Nanobody edits at the surface of a bacterial cysteine methyltransferase

The target is a bacterial cysteine methyltransferase, or possibly one domain of it. The site is the end of a helix and the loops beside it. All structures and binding effects described here are computed, not measured.

Target sequence: MTKAGEQKSQVWRAVSVIPFGKIATYGQIAKLAGLPGHARYVGYCLRLLPSDTKLPWHRVANAKRQLSFPIGSERYKKQQSLLADEGVFLKNNRHNSPWSPSTTKLKEISKSHPPR

Starting nanobody: QVQLQESGGGLVQAGGSLRLSCVASGRISSSDQMVWFRQAPGKERKFVAAIVPDEIVYAESVKGRFTISRDNAKNTVHLQMNSLKPEDTAVYYCHSQNLNTGEAYWGKGTQVTVSS

Computed backbone of the complex, before any changes:
Amino acid sequence: MTKAGEQKSQVWRAVSVIPFGKIATYGQIAKLAGLPGHARYVGYCLRLLPSDTKLPWHRVANAKRQLSFPIGSERYKKQQSLLADEGVFLKNNRHNSPWSPSTTKLKEISKSHPPR
Amino acid sequence: QVQLQESGGGLVQAGGSLRLSCVASGRISSSDQMVWFRQAPGKERKFVAAIVPDEIVYAESVKGRFTISRDNAKNTVHLQMNSLKPEDTAVYYCHSQNLNTGEAYWGKGTQVTVSS
């Protein structure tokens, strides 16, 4: 496996662990992927995802709690729709569901996702 | 600890109306987000309508037909469903989330069946 392929896989793995209904920043994902300071690379990796991906790319937003696509664009609308299905709504173009991973937060995340 | 109980579901002909209620056993505050989701057989759970602080949001498929309202004195959220279509057939779930703590709860759901 190439180094670039390993880094991409680490970014995708980090994104996959974002809890339902919670939003990570690009910087948080970069840190989790072992690439601190590489938030722009996270954005690049997410843009490489196929259109039918099951990876929860919609759970990633910028540090201002805003979606990174132009308001009204197809990708903005798609991300907004996927977030609404998780109970995350934008107010003044900002979400209010930031991911703060801790032991206590992990327990609360388990409560917010209904059993299947 | 909050428990949510939905009621008001049933069988109704297309074009008819139903009013769903969701009663909370614990305190619901103005900082709580209240959401109706629905899940049709074999499909993923989808957002229907939400009350967030100072805003009401609807899914496009129900806009103009459904009205969400909140009675804080009675710890109750309502979903008035008019002009029902067979496509509205689903189990409807009430969901609450405290936006300050992140604690979230789900009801057990109420069945709505719309016959043609």

Numbering runs sequentially along each chain and follows no antibody scheme. At the start, the nanobody's Gln33, Val35, Phe47, Ala50, Val52 and Val57 surround target Phe89, while its Lys46 and Asp54 form salt bridges with target Asp85 and Lys91, respectively. Each mutant is made from the best design so far, called the parent. Edited residues always belong to the nanobody, and the residues they contact belong to the target.

The first mutant has isoleucine in place of Val52, a CDR2 residue lying against Phe89. It is predicted to associate more readily than the parent, and the edit is kept. Isoleucine meets the same ring, and its extra carbon probably covers that hydrophobic surface more fully.

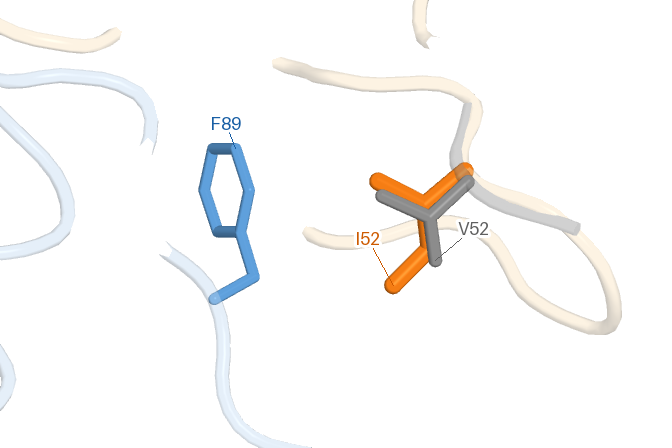
Isoleucine in place of Val52 beside Phe89, with the old side chain gray, the new one orange and target residues blue. In every panel, a dashed line is a polar contact in that particular model; the text follows the consensus of the predictions, so the two can differ.

The next mutant has threonine in place of Ile28 (CDR1), which has no steady contact, histidine in place of Asp54 (CDR2), the partner of Lys91, and valine in place of Leu99 (CDR3), which grazes Asn96. The predicted outcome is a large loss, with no reliable placement on the target. Removing the charge that pairs with Lys91 is a plausible cause.

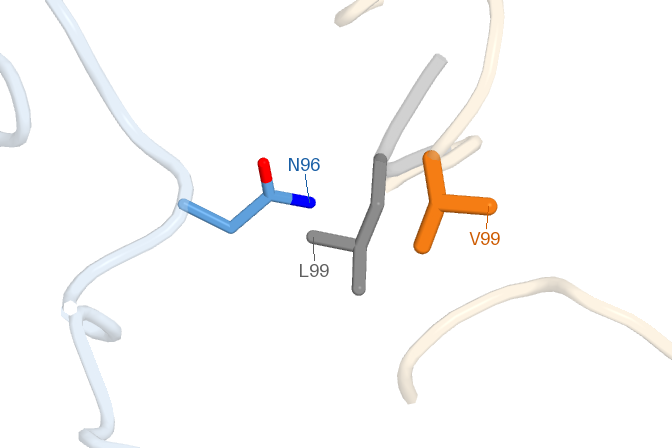
Valine in place of Leu99 near Asn96, overlaid on the parent's pose.

Leucine in place of Val35 (CDR1) and threonine in place of Ala50 (CDR2) enlarge two side chains that touch Phe89. Versus the parent, this mutant is expected to bind far worse. Its position is uncertain, and the space around the ring may be too tight for the added bulk.

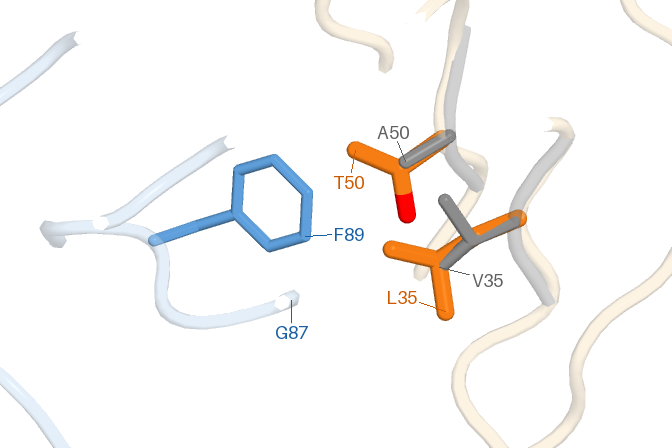
Leucine in place of Val35 and threonine in place of Ala50 near Gly87 and Phe89, overlaid on the parent's pose.

Another mutant has aspartate in place of Ala50, lysine in place of Asp54 and asparagine in place of Leu99, at the contacts with Phe89, Lys91 and Asn96. Predicted affinity is severely compromised, and no dependable complex emerges. A carboxylate beside the ring and a positive charge facing Lys91 could each be costly.

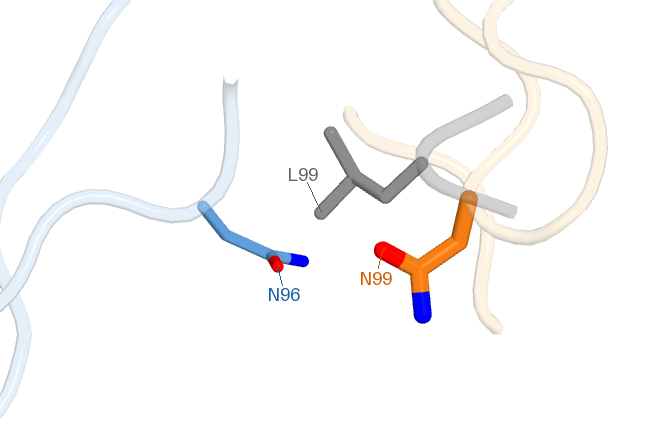
Asparagine in place of Leu99 near Asn96, overlaid on the parent's pose.

Arginine in place of Asp54, the Lys91 partner, comes with glutamate in place of Val57 (CDR2), which touches Phe89, and valine in place of Gln97 (CDR3), which brushes Gly87. The mutant performs far worse than the parent in the model and finds no settled orientation. Here too, charge repulsion and an acid beside Phe89 are likely liabilities.

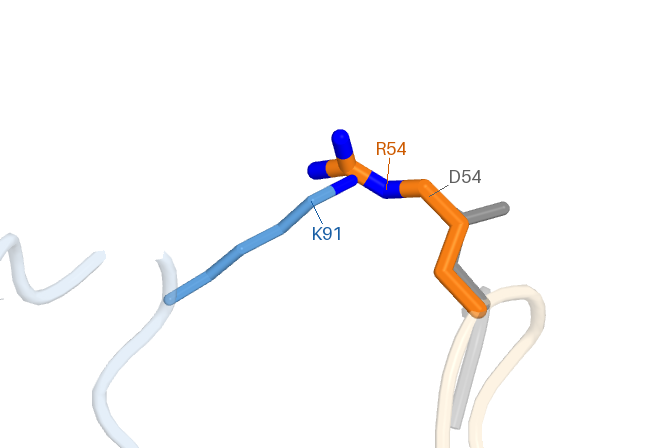
Arginine in place of Asp54 near Lys91, overlaid on the parent's pose.

The next edits are phenylalanine in place of Glu55 (CDR2), which has no steady contact, and lysine in place of Gln97, which only brushes Gly87. This mutant is predicted to associate more readily and becomes the parent. Phe55 lies against Phe89 and Lys91, and Lys97 hydrogen-bonds to the Gly87 backbone. Added nonpolar contact and an amine that reaches a backbone carbonyl could both contribute.

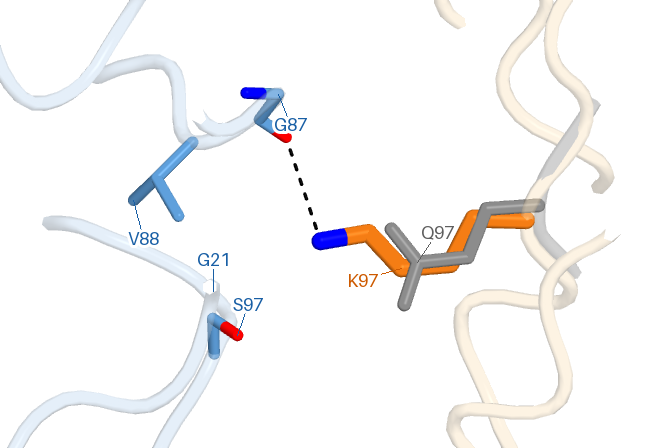
Lysine in place of Gln97, with Gly21, Gly87, Val88 and Ser97.

Isoleucine in place of Val35, glycine in place of Lys97 and tyrosine in place of Leu99 alter contacts with Phe89, Gly87 and Asn96. The computed result is a large loss. Ile35 still meets Phe89 and Tyr99 rests on Asn96, but glycine makes no steady contact, the nanobody shifts, and its Gln33 leaves Phe89. The missing lysine hydrogen bond may be part of the cause.

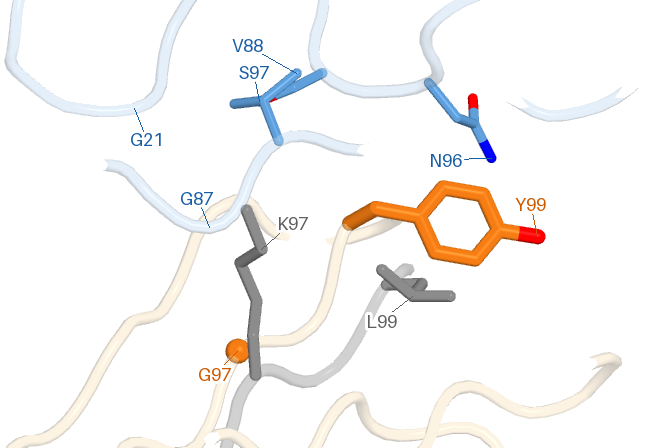
Glycine in place of Lys97 and tyrosine in place of Leu99, with Gly21, Gly87, Val88, Asn96 and Ser97.

Phenylalanine in place of Val35, beside Phe89, is paired with serine in place of Asp54, which both rests against Lys91 and pairs with its charge. Versus the parent, predicted binding is far worse, and the placement is unreliable. The new ring may crowd Phe89, and serine cannot form the salt bridge.

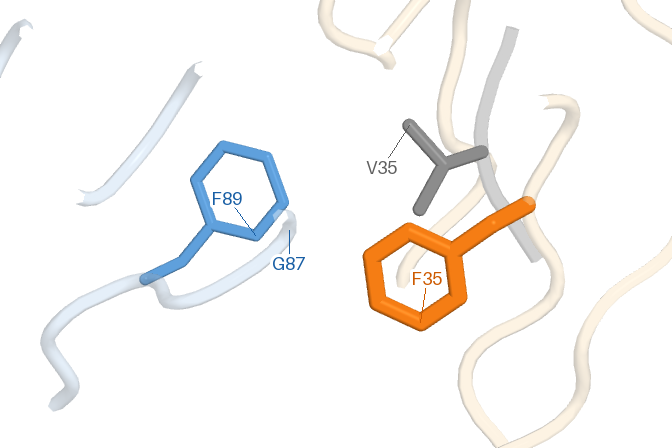
Phenylalanine in place of Val35, with Gly87 and Phe89.

Gln33 in CDR1 hydrogen-bonds to the Gly87 backbone and touches Phe89. Threonine in its place is combined with arginine in place of Asp54, opposite Lys91. Modelled affinity falls sharply, leaving no trustworthy complex. Threonine is probably too short for the hydrogen bond, and arginine would repel Lys91.

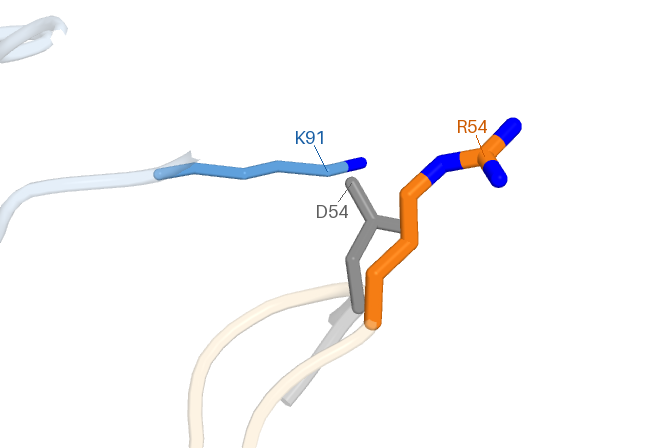
Arginine in place of Asp54 near Lys91, overlaid on the parent's pose.

The next mutant has aspartate in place of Gln33 and isoleucine in place of Val57, both Phe89 contacts, plus isoleucine in place of Gly102 (CDR3), which grazes Lys22. It is predicted to perform far worse than the parent, with its position unresolved. Aspartate cannot donate a hydrogen bond to Gly87 as glutamine can, which is one possible explanation.

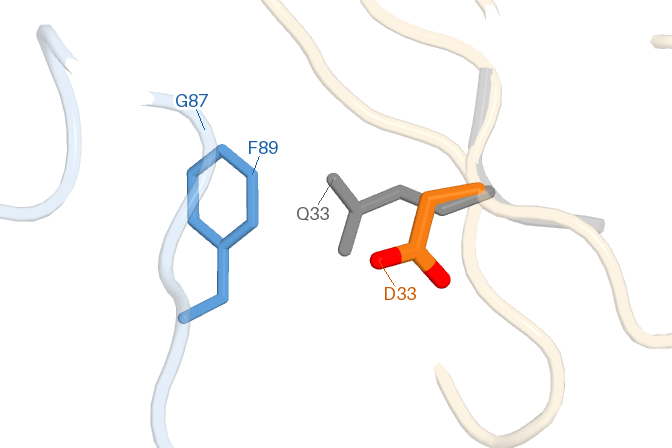
Aspartate in place of Gln33 near Gly87 and Phe89, overlaid on the parent's pose.

Tryptophan in place of Asp54 and leucine in place of Phe55 change the residues against Lys91, the latter also a Phe89 contact, while isoleucine in place of Leu99 sits near Asn96. The mutant is expected to associate much less readily and cannot be placed with confidence. Hydrophobic bulk apparently does not make up for the salt bridge.

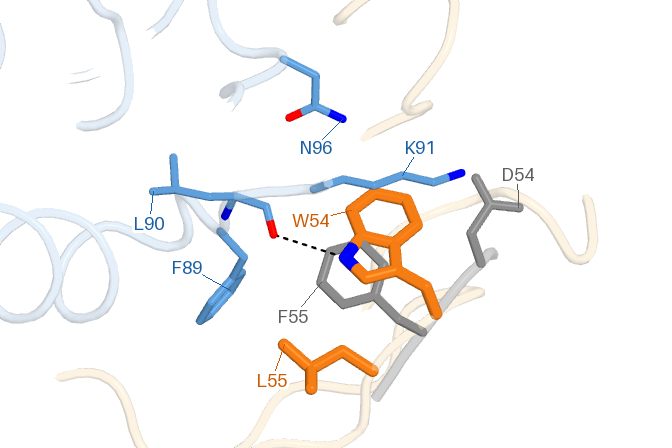
Tryptophan in place of Asp54 and leucine in place of Phe55, with Phe89, Leu90, Lys91 and Asn96.

Leucine in place of Lys97, the hydrogen-bond donor to Gly87, is tested alone. The predicted outcome is a loss. Leucine makes no steady contact, and this isolated edit suggests that the lysine's amine is useful to the interface.

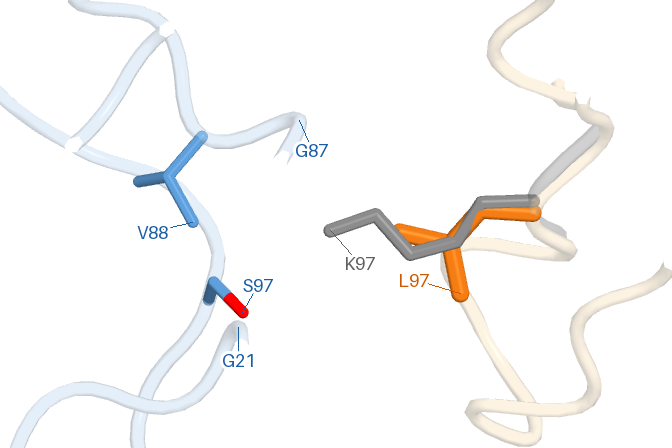
Leucine in place of Lys97, with Gly21, Gly87, Val88 and Ser97.

Arginine in place of Asp54, opposite Lys91, now accompanies tyrosine in place of Phe55, which touches Phe89 and Lys91. Versus the parent, the mutant is computed to bind far worse, without a credible bound arrangement. Tyrosine adds only a hydroxyl, so the charge reversal is the likelier cause.

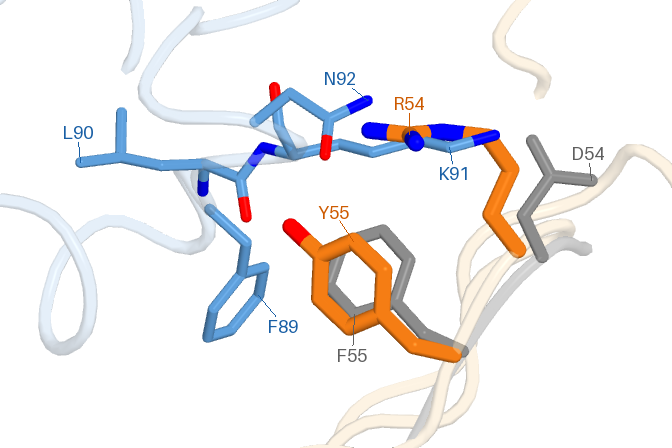
Arginine in place of Asp54 and tyrosine in place of Phe55 near Phe89, Leu90, Lys91 and Asn92, overlaid on the parent's pose.

Leucine in place of Ile52 and asparagine in place of Val57 change two neighbors of Phe89. Predicted affinity is severely compromised. Both new residues still touch the ring, so the contacts do not explain the drop. Small, beta-branched hydrophobic side chains may simply fit better here.

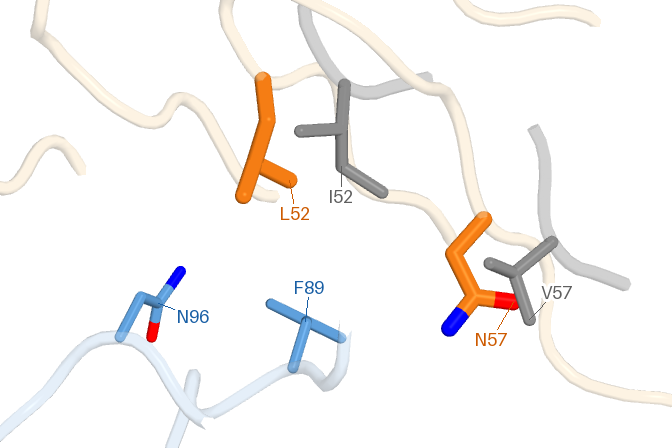
Leucine in place of Ile52 and asparagine in place of Val57, with Phe89 and Asn96.

Methionine in place of Phe55, which touches Phe89 and Lys91, comes with isoleucine in place of Val57, against Phe89, and glutamine in place of Gly102, near Lys22. The mutant outperforms the parent in the prediction, and all three edits are carried forward. Met55 keeps only Lys91, Ile57 stays on Phe89, and Gln102 hydrogen-bonds to the Asn96 backbone and rests on Ser97. In this new parent, Lys97 also bonds to Gly21 and Ser97, and Gln33 to Asn96. The wider polar network may explain the gain, though no edit is isolated.

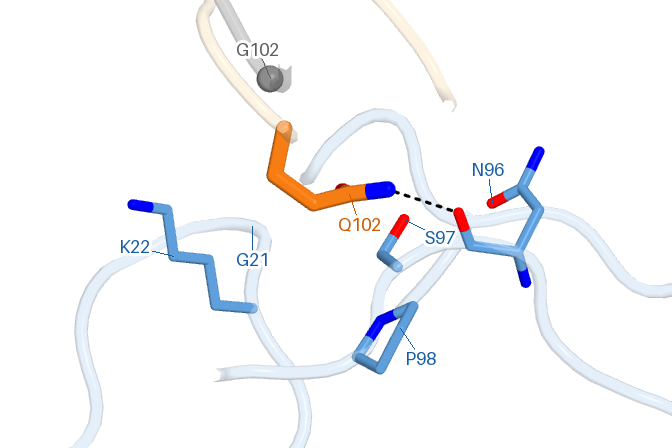
Glutamine in place of Gly102, with Gly21, Lys22, Asn96, Ser97 and Pro98.

Asparagine in place of Asp54, glutamine in place of Ile57 and isoleucine in place of Leu99 alter residues lying against Lys91, Phe89 and Asn96. This mutant is predicted to associate far less readily. Ile99 holds its contact, but Asn54 only grazes Lys91, and Gln57 only grazes Phe89 and Leu90. The Gln33–Asn96, Lys97–Gly21 and Gln102–Ser97 contacts also disappear, suggesting that a weaker CDR2 grip loosens the other loops.

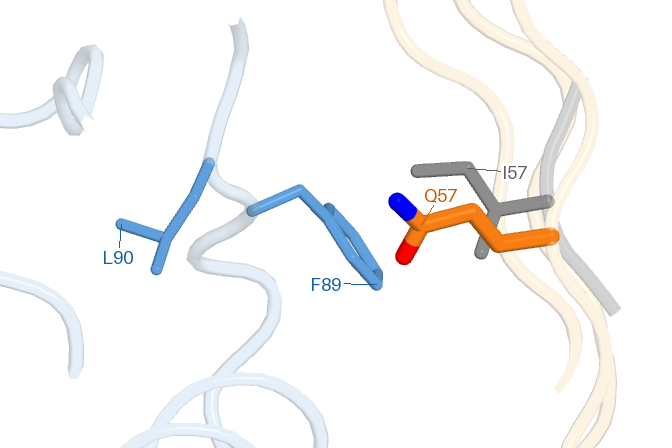
Glutamine in place of Ile57, with Phe89 and Leu90.

Asparagine in place of Lys97, which bonds to Gly21, Gly87 and Ser97, is paired with lysine in place of Leu99, which rests on Asn96. The modelled outcome is a loss. Asn97, probably too short, makes no steady contact, and Lys99 merely brushes Asn96. The nanobody shifts, breaking the links from Gln33 to Asn96 and from Gln102 to Asn96 and Ser97.

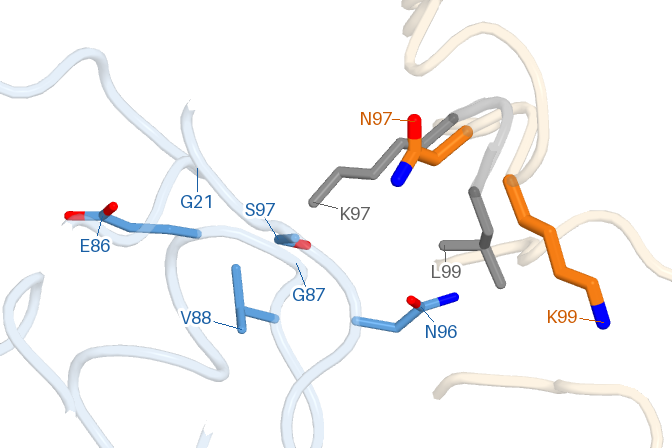
Asparagine in place of Lys97 and lysine in place of Leu99, with Gly21, Glu86, Gly87, Val88, Asn96 and Ser97.

The next mutant has methionine in place of Gln33, which bonds to Gly87 and Asn96, valine in place of Ile52, against Phe89, and aspartate in place of Leu99, against Asn96. Versus the parent, it is expected to bind far worse. Met33 touches Phe89 but forms no hydrogen bonds, Val52 loses the ring, and Asp99 hardly reaches Asn96. Lys97 and Gln102 also lose their backbone hydrogen bonds, so these contacts seem to support one another.

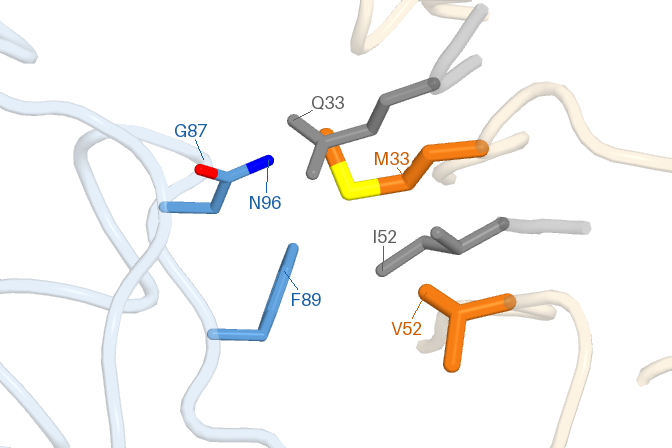
Methionine in place of Gln33 and valine in place of Ile52, with Gly87, Phe89 and Asn96.

Tyrosine in place of Ile52, tyrosine in place of Asp54 and arginine in place of Lys97 change the partners of Phe89, Lys91 and the Gly21, Gly87 and Ser97 cluster. Predicted affinity is severely compromised, and the placement is uncertain. Crowding and the lost salt bridge could each be responsible, so arginine cannot be judged separately.

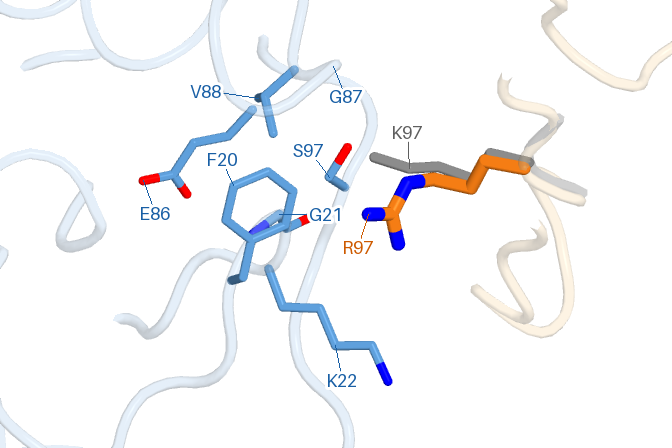
Arginine in place of Lys97 near Phe20, Gly21, Lys22, Glu86, Gly87, Val88 and Ser97, overlaid on the parent's pose.

The best design overall carries Ile52, Met55, Ile57, Lys97 and Gln102. It is predicted to bind far better than the starting nanobody, through a confidently modelled interface.

Final nanobody: QVQLQESGGGLVQAGGSLRLSCVASGRISSSDQMVWFRQAPGKERKFVAAIIPDMIIYAESVKGRFTISRDNAKNTVHLQMNSLKPEDTAVYYCHSKNLNTQEAYWGKGTQVTVSS

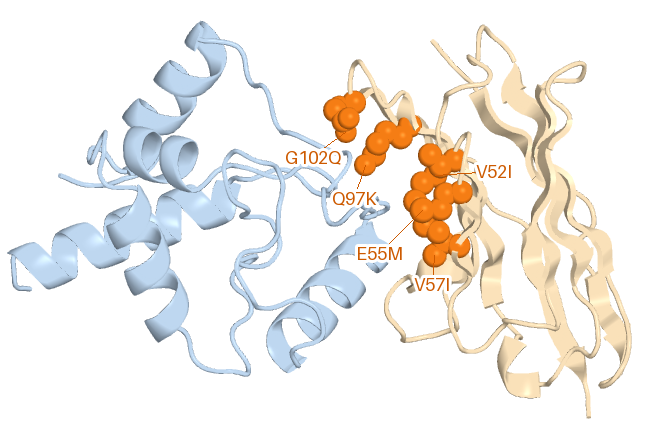
The whole final complex, with the target pale blue, the nanobody pale orange and side chains that differ from the start as orange spheres.

The predictions favor a snug, largely hydrophobic enclosure for target Phe89, formed by the nanobody's Val35, Phe47, Ala50, Ile52 and Ile57. They favor keeping Asp54 opposite target Lys91, with a nonpolar residue at 55 alongside. Every mutant lacking Asp54 fares far worse, although each carries other edits. Long hydrogen-bonding side chains suit the target's loops: Gln33 for Gly87 and Asn96, Lys97 for Gly21, Gly87 and Ser97, and Gln102 for Asn96, which nanobody Leu99 also touches. The unedited framework completes the interface, with Phe37 and Lys46 at target Asp85 and Trp106 at target Phe20. Mostly on the evidence of combined edits, the predictions disfavor extra bulk at 35 and 50, polar or charged residues at 50 and 57, loss of the negative charge at 54, and shorter or nonpolar replacements at 33 and 97.